Changing a nanobody's interface with an isochorismatase-like protein

The target is an isochorismatase-like domain-containing protein from Parachlamydiales, or possibly one domain of it. The site is mostly helical, with some loop residues, and mixes hydrophobic and charged side chains.

Target sequence: MILPINLERSQTALLIIDMQDKIFATVDHGVDVLKAIFKTIKGFQALQIPIFISEQYPQGLGETLMDLKSLLRDQYSPWVKTTFSCLDDSIIKKYIEKSYIQQWVIVGLEAHICILQTAKGLLQAGKQVIVLNDAIASRSIYNFSIAIAEMRDLGIRISSSETILFELLKDSKQPEFKSISQMIKSCEC

Starting nanobody (VHH): QWQLVESGGGLVQAGGSLRLSCTASGFEVDTFIDAWYRQTAGNEREWVAFIILSGVINYAKSVKGRFTISRDNAKNTVYLQMNSLKPEDTAVYYCATFVVEPDSLDIYDYWGQGTPVTVSS

Modelled complex:
């Protein structure tokens, strides 16, 4: 059962999961996913909302894509893990449990492994979890579809980058409205 | 400002090879996704290949093993080497670049005008 949630800038963070060279290389529709992640990063930066990023075993799977490092700059301070769920790493878990952040927006790879397991861990930690359908992927559309279905059954909110950016804006009179609206419209692929 | 110009198309026998080039002119910006698409008459454009700033590459299933995308950053040029061409590869080939401005909210899709490729049997 999915409950409606009201995203508040002061309670929300973005978590970018495992957008790494070797994992991304397996994704067929990677351009569209990467574009959605670009928009989400730029929108969250404009709204001054915190951004976190994880890396799975980067010595074996490569580091975060340079495409994202170039946007994140000083914000690029990755949570390095060997666990699939971020919440199964003791250091990451402590950070999340002690933070003021209650609403976690999730993007990245792979929907059916690290994303699904992290979303479950966040839900068990009492957090509101929002997964962006246009900004996640799996190697297989079958595994992707099953992951989405399971997350919905667990009460995890499935949304899109455009939806949550306008939800966080709330009002077209906000100073960020025009630039965010134009960014979203400029890349309608 | 930012312009993409394709070249290298033409008529070739089945089994032959062509090399397409896409040269960009304009401002240098961070974070690019470079891609090739193709389109036959009456159909939607289909994705062929991409290369991103990190150097990660992927191909559509129909061309994997036959086509190779590469990039020469010094020349601002993206290539598509097409080997073992089939009549089904006959299309107008377009290059595209997705540009992200790091210091603003500007994100742009740029498209070339296309270069025709005909593969005869």
């Amino acid at each position: 059962m999915i409950l409606p949630i009201n995203l508040e800038r002061s309670q929300t963070a973005l978590l970018i999961i495992d957008m790494q060279d070797k994992i991304f290389a397996t994704v067929d529709h990677g351009v569209d996913v990467l574009k959605a992640i670009f928009k989400t990063i730029k929108g969250f930066q404009a709204l001054q909302i915190p951004i976190f990023i994880s890396e799975q075993y980067p010595q074996g799977l490569g580091e975060t894509l340079m495409d994202l490092k170039s946007l994140l700059r000083d914000q690029y301070s990755p949570w390095v893990k060997t666990t699939f769920s971020c919440l199964d790493d003791s250091i990451i878990k402590k950070y999340i449990e002690k933070s003021y952040i209650q609403q976690w927006v999730i993007v990245g790879l792979e929907a059916h492994i690290c994303i699904l397991q992290t979303a479950k861990g966040l839900l068990q930690a009492g957090k509101q979890v929002i997964v962006l359908n246009d900004a996640i992927a799996s190697r297989s559309i079958y595994n992707f579809s099953i992951a989405i279905a399971e997350m919905r059954d667990l009460g995890i909110r499935i949304s899109s980058s455009e939806t949550i950016l306008f939800e966080l804006l709330k009002d077209s009179k906000q100073p960020e409205f025009k630039s965010i609206s134009q960014m979203i419209k400029s890349c309608e692929c | 400002q930012w312009q993409l110009v394709e070249s290298g198309g033409g008529l070739v026998q089945a089994g032959g090879s062509l090399r397409l080039s896409c040269t960009a002119s304009g401002f240098e910006v961070d974070t690019f996704i470079d891609a090739w698409y193709r389109q036959t008459a009456g159909n939607e454009r289909e994705w062929v290949a991409f290369i991103i700033l990190s150097g990660v590459i992927n191909y559509a299933k129909s061309v994997k093993g036959r086509f190779t995308i590469s990039r020469d950053n010094a020349k601002n040029t993206v290539y598509l080497q097409m080997n073992s061409l089939k009549p089904e590869d006959t299309a107008v080939y377009y290059c595209a670049t997705f540009v992200v401005e790091p210091d603003s909210l500007d994100i742009y899709d740029y498209w070339g005008q296309g270069t025709p490729v005909t593969v005869s049997s």

Every structure and outcome here is a computational prediction, and none comes from an assay. Numbering runs sequentially along each chain, without an antibody scheme, and residues belong to the nanobody unless marked as the target's.

At the start, CDR1 lies against target V31, L34 and F38, CDR2 covers target F24 and L65 to D67, and CDR3 reaches from target K35 and K42 to the target's C-terminal end. Each trial changes the best design so far, called the parent.

1. I33M is expected to reduce affinity, so the parent stays. In CDR1, isoleucine touches target V31, L34 and F38, whereas methionine reaches only the first. A compact, branched side chain probably fills this hydrophobic patch better than a flexible one.

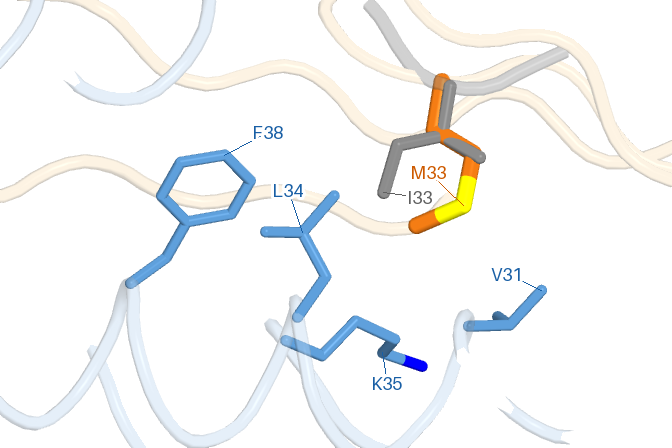
I33M beside target V31, L34, K35 and F38, with the old side chain gray, the new one orange and target residues blue. The close-ups each come from a single predicted structure, whose polar contacts are dashed; a bond that most other predictions lack is treated as absent in the text.

2. D30G/S54A scores below the parent and is dropped. Glycine removes CDR1's salt bridge to target R73. In CDR2, serine rests on target L65 and hydrogen-bonds to target M66 and D67, while alanine keeps only a backbone bond to target D67. Either loss could be responsible.

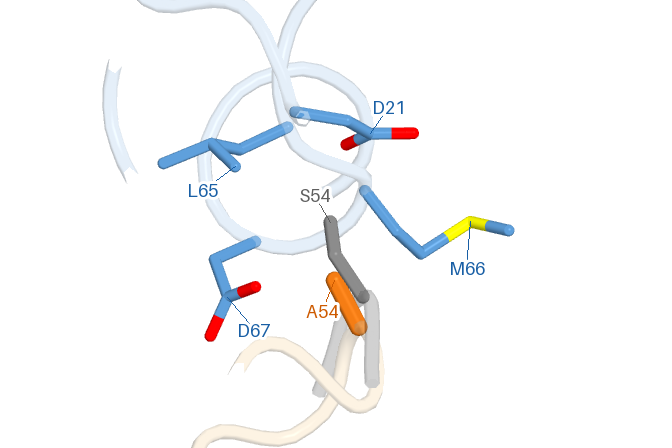
S54A with target D21, L65, M66 and D67.

3. L53T comes out far behind in the prediction and is not kept. Threonine preserves the backbone hydrogen bond to target D67 but loses leucine's packing against target M66 and D67. Neighboring S54 loses contacts too, suggesting that this CDR2 turn loosens in this parent.

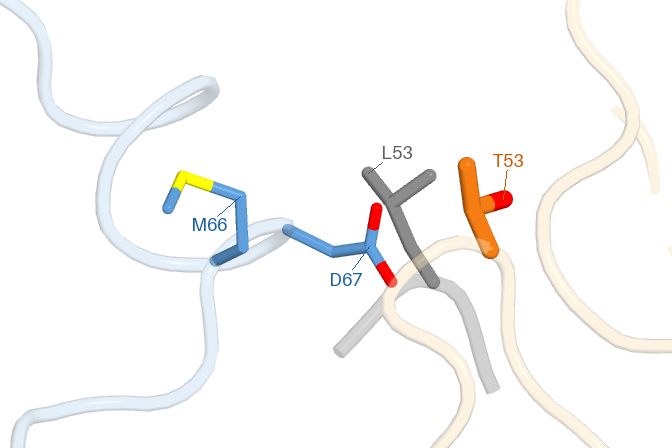
L53T next to target M66 and D67.

4. With V100Y/L105E, predicted binding is much weaker, and the parent stands. In CDR3, V100 contacts target F38 and L71, while L105 lies among target K42, A46, S179, I180 and M183. The variant cannot be placed reliably, so its contacts are unknown. Tyrosine's bulk or glutamate's charge might suit these largely nonpolar surfaces poorly.

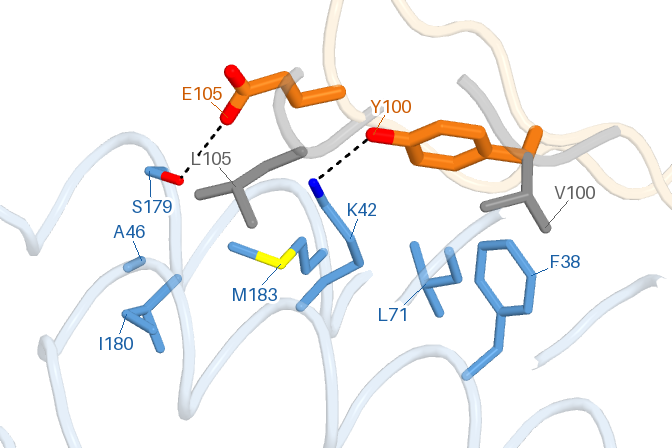
V100Y/L105E with target F38, K42, A46, L71, I180 and M183.

5. I52R scores far below the parent and is discarded. This CDR2 isoleucine sits against target F24, L34, L65 and D67. No dependable arrangement of the complex emerges with arginine, perhaps because a long, charged side chain is hard to bury among three hydrophobic residues.

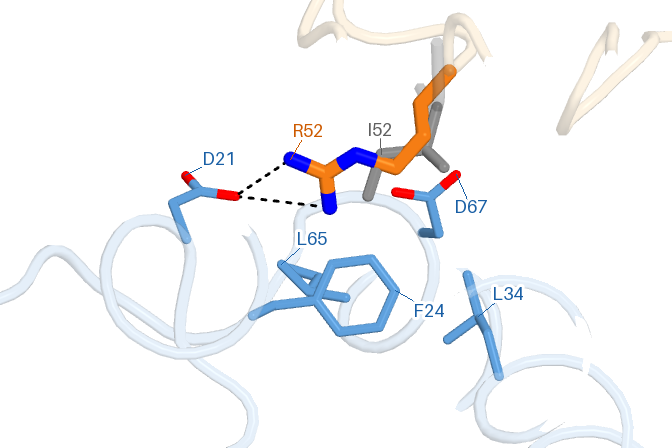
I52R amid target D21, F24, L34, L65 and D67.

6. I107F is expected to enhance affinity and is carried forward. Like isoleucine, this CDR3 phenylalanine contacts target F38 and K39, but it also reaches target K42 and M183. Its backbone now bonds to that of target C187, replacing a bond to target S186. The ring plausibly covers more nonpolar surface, including the hydrocarbon stems of the lysines.

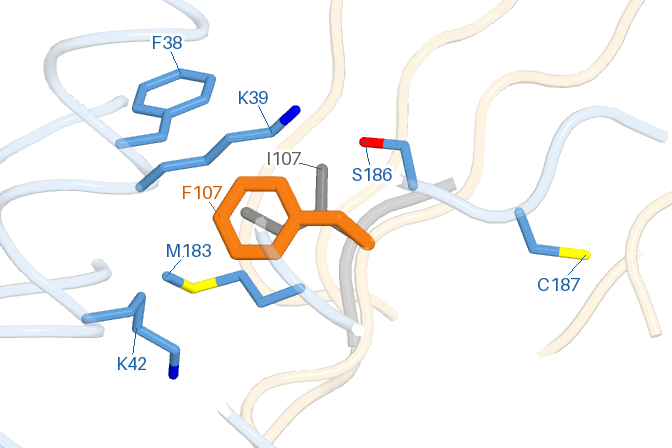
I107F with target F38, K39, K42, M183, S186 and C187.

7. L53T/L105I falls far behind in the prediction, leaving the parent unchanged. Threonine only grazes target D67, where leucine provided packing and a backbone hydrogen bond. Isoleucine at 105 keeps most of leucine's partners but loses target A46. Trial 3 casts suspicion on L53T, although the two changes are not separated here.

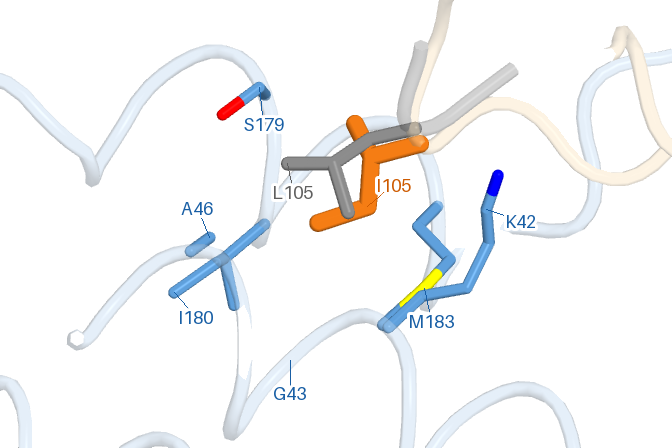
L105I among target K42, A46, S179, I180 and M183.

8. Predicted binding is weaker with V56H/D109H, and neither change is retained. In CDR2, H56 keeps valine's contacts with target D21, F24 and A25 and adds hydrogen bonds to the aspartate. In CDR3, H109 trades a salt bridge to target K35 and backbone pairing with target C187 and C189 for bonds to the backbone of target S186 and E188. The losses may outweigh the gains.

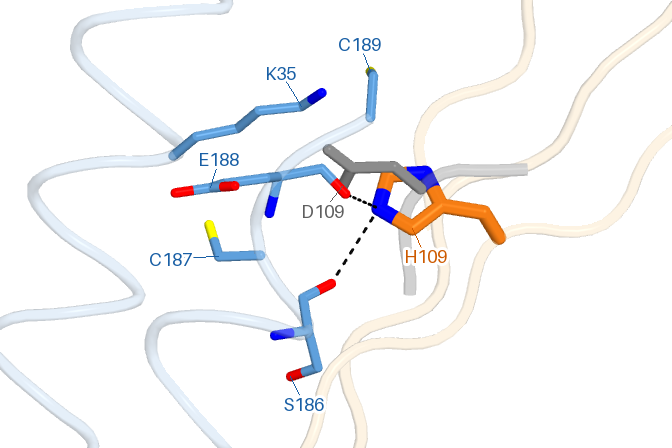
D109H near target K35 and S186 to C189.

9. T31L/P102L comes out ahead in the prediction and becomes the parent. In CDR1, L31 keeps threonine's packing against target F38, D67 and L71, without its hydrogen bond. In CDR3, proline had no stable contact, whereas L102 touches target S70 and L71 and bonds through its backbone to target K42. These additions offer a likely explanation, but neither change is tested alone.

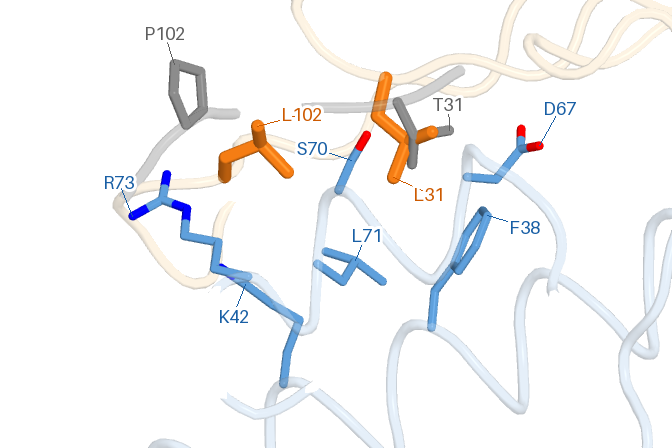
T31L/P102L with target F38, K42, D67, S70 and L71.

10. F98Y/Y108T is expected to reduce affinity sharply, so both CDR3 changes are dropped. The ring at 98 stays on target K35 but exchanges target V31 for target F38. Threonine at 108 loses tyrosine's contacts with target C187 and C189. Both F107 and D109 also lose backbone pairing with target C187, suggesting a looser hold on the target's tail.

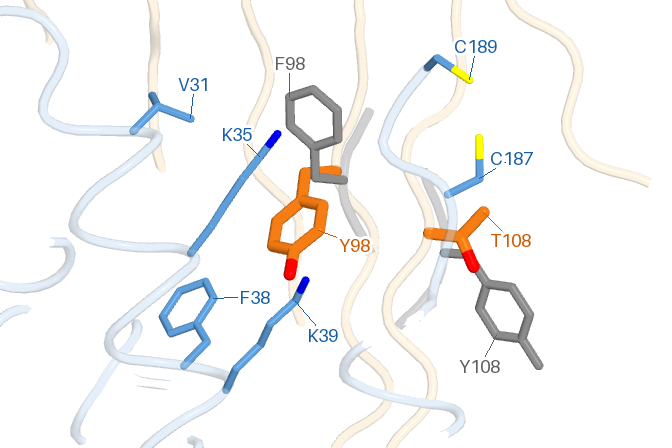
F98Y/Y108T with target V31, K35, F38, C187 and C189.

11. F107M scores below the parent, and phenylalanine stays. Methionine still reaches target F38, K39, K42 and M183, but positions 107 and 109 lose their backbone pairing with target C187. The rigid ring may position this segment better than either methionine or the original isoleucine.

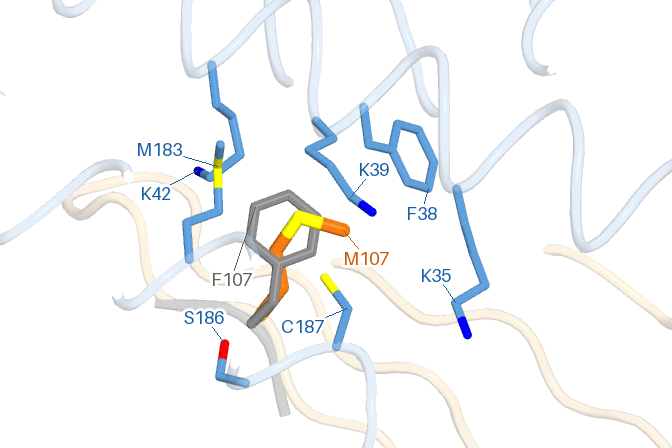
F107M beside target F38, K39, K42, M183 and C187.

12. With F50L/L53T, predicted binding is stronger, and both changes enter the parent. In CDR2, L50 retains phenylalanine's contacts with target F24, G30 and V31, while T53 adds a side-chain hydrogen bond to target D67. Framework residues W47 and K61 now reach target V31 and the backbone of target R139, respectively. Unlike in trials 3 and 7, the parent's L53 makes only a backbone bond, so threonine may have less to lose. The smaller residue at 50 may also let the nanobody settle differently, and the credit cannot be divided.

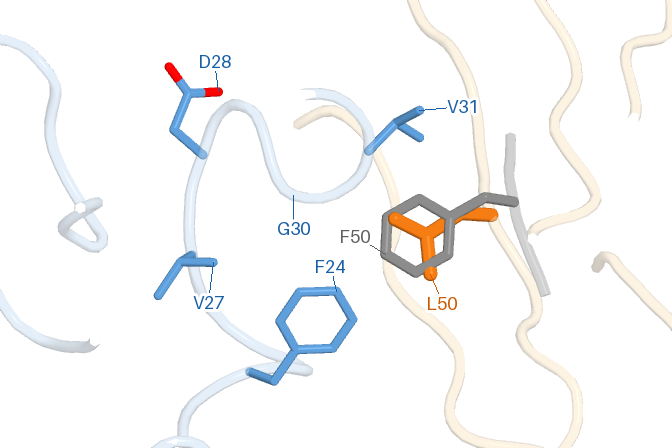
F50L with target F24, V27, G30 and V31.

13. S54Y leaves predicted affinity about level, so serine remains. Tyrosine replaces a hydrogen bond to target D67 with packing against target M66 and D67, and the two framework contacts disappear. Gains and losses appear to cancel.

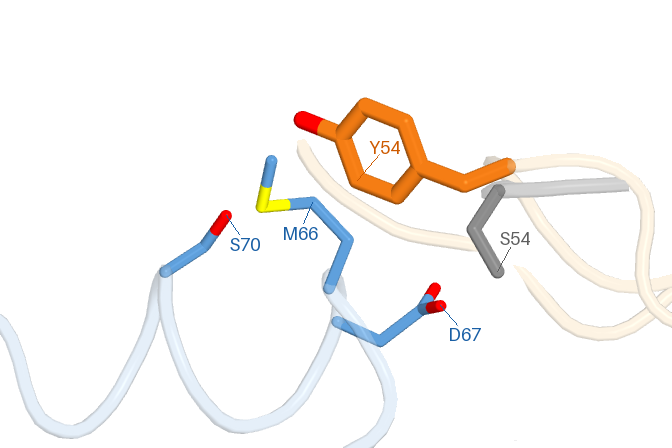
S54Y alongside target M66, D67 and S70.

14. L102W/Y108I scores far below the parent and is set aside. Tryptophan keeps the backbone bond to target K42 but, despite its size, loses leucine's packing against target S70 and L71. Isoleucine gives up tyrosine's contact with target C187 and only brushes target S186. Hydrophobicity without a matching shape seems insufficient at one or both positions.

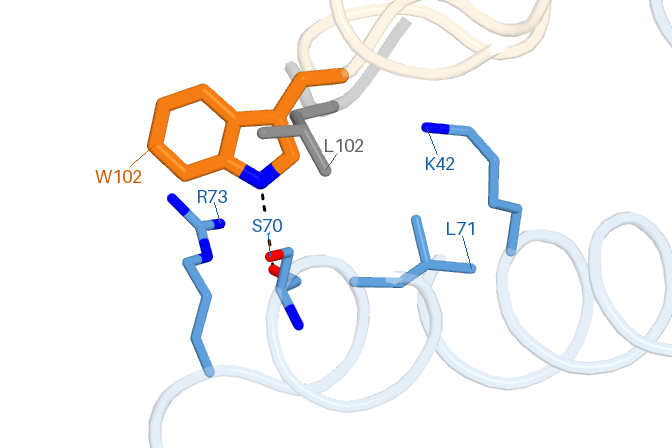
L102W near target K42, S70, L71 and R73.

15. For S54A/F98M, predicted binding is much weaker, and the parent is retained. Alanine lacks the hydroxyl that bonds to target D67, though its backbone bonds there instead. Methionine keeps target K35 but loses target V31, as tyrosine did in trial 10. Either change, or both, could account for the decline.

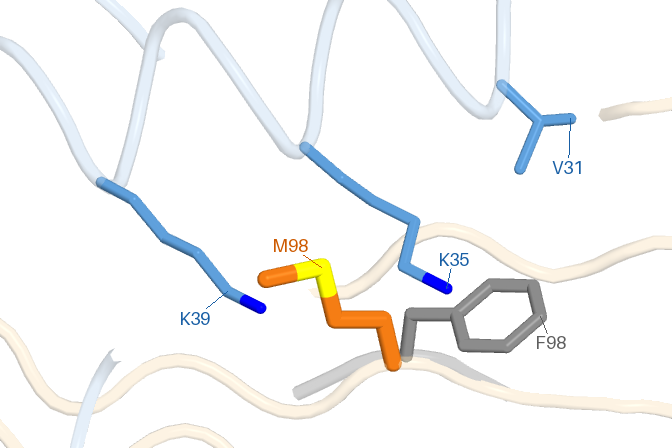
F98M with target V31, K35 and K39.

The best design comes from trial 12 and carries T31L/F50L/L53T/P102L/I107F. It scores far above the starting nanobody, and its interface is predicted with confidence.

Final sequence: QWQLVESGGGLVQAGGSLRLSCTASGFEVDLFIDAWYRQTAGNEREWVALIITSGVINYAKSVKGRFTISRDNAKNTVYLQMNSLKPEDTAVYYCATFVVELDSLDFYDYWGQGTPVTVSS

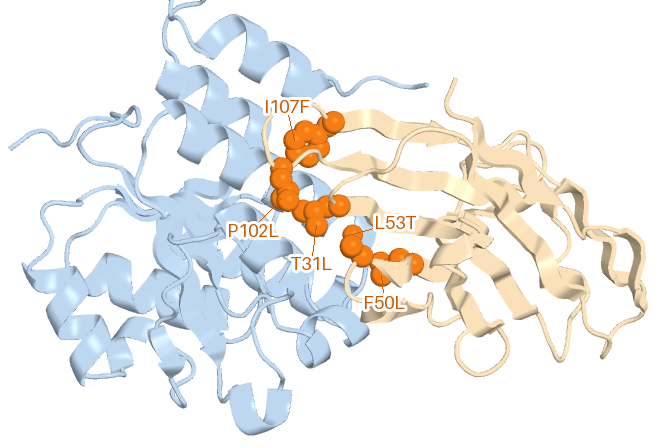
The final complex, with the target pale blue, the nanobody pale orange and side chains that differ from the start as orange spheres.

Against this target, the predictions favor a hydrophobic center of well-matched shapes: I33 against target V31, L34 and F38, and I52 against target F24, L34 and L65. At 107, beside target F38 and M183, they prefer phenylalanine to isoleucine or methionine. Paired changes give less direct support to leucines at 31, 50, 102 and 105, valine at 100, phenylalanine at 98 and tyrosine at 108.

Around this center, the favored design offers hydroxyls at 53 and 54 to target D67, an acid at 109 to target K35, and CDR3 backbone bonds to the target's tail. Position 54 also tolerates tyrosine, while threonine at 53 comes out ahead only alongside F50L in a later parent. The predictions argue against arginine at 52 and methionine at 33 or 107. More tentatively, they disfavor alanine at 54, a negative charge at 105, large rings at 100 or 102, and losing the ring at 108.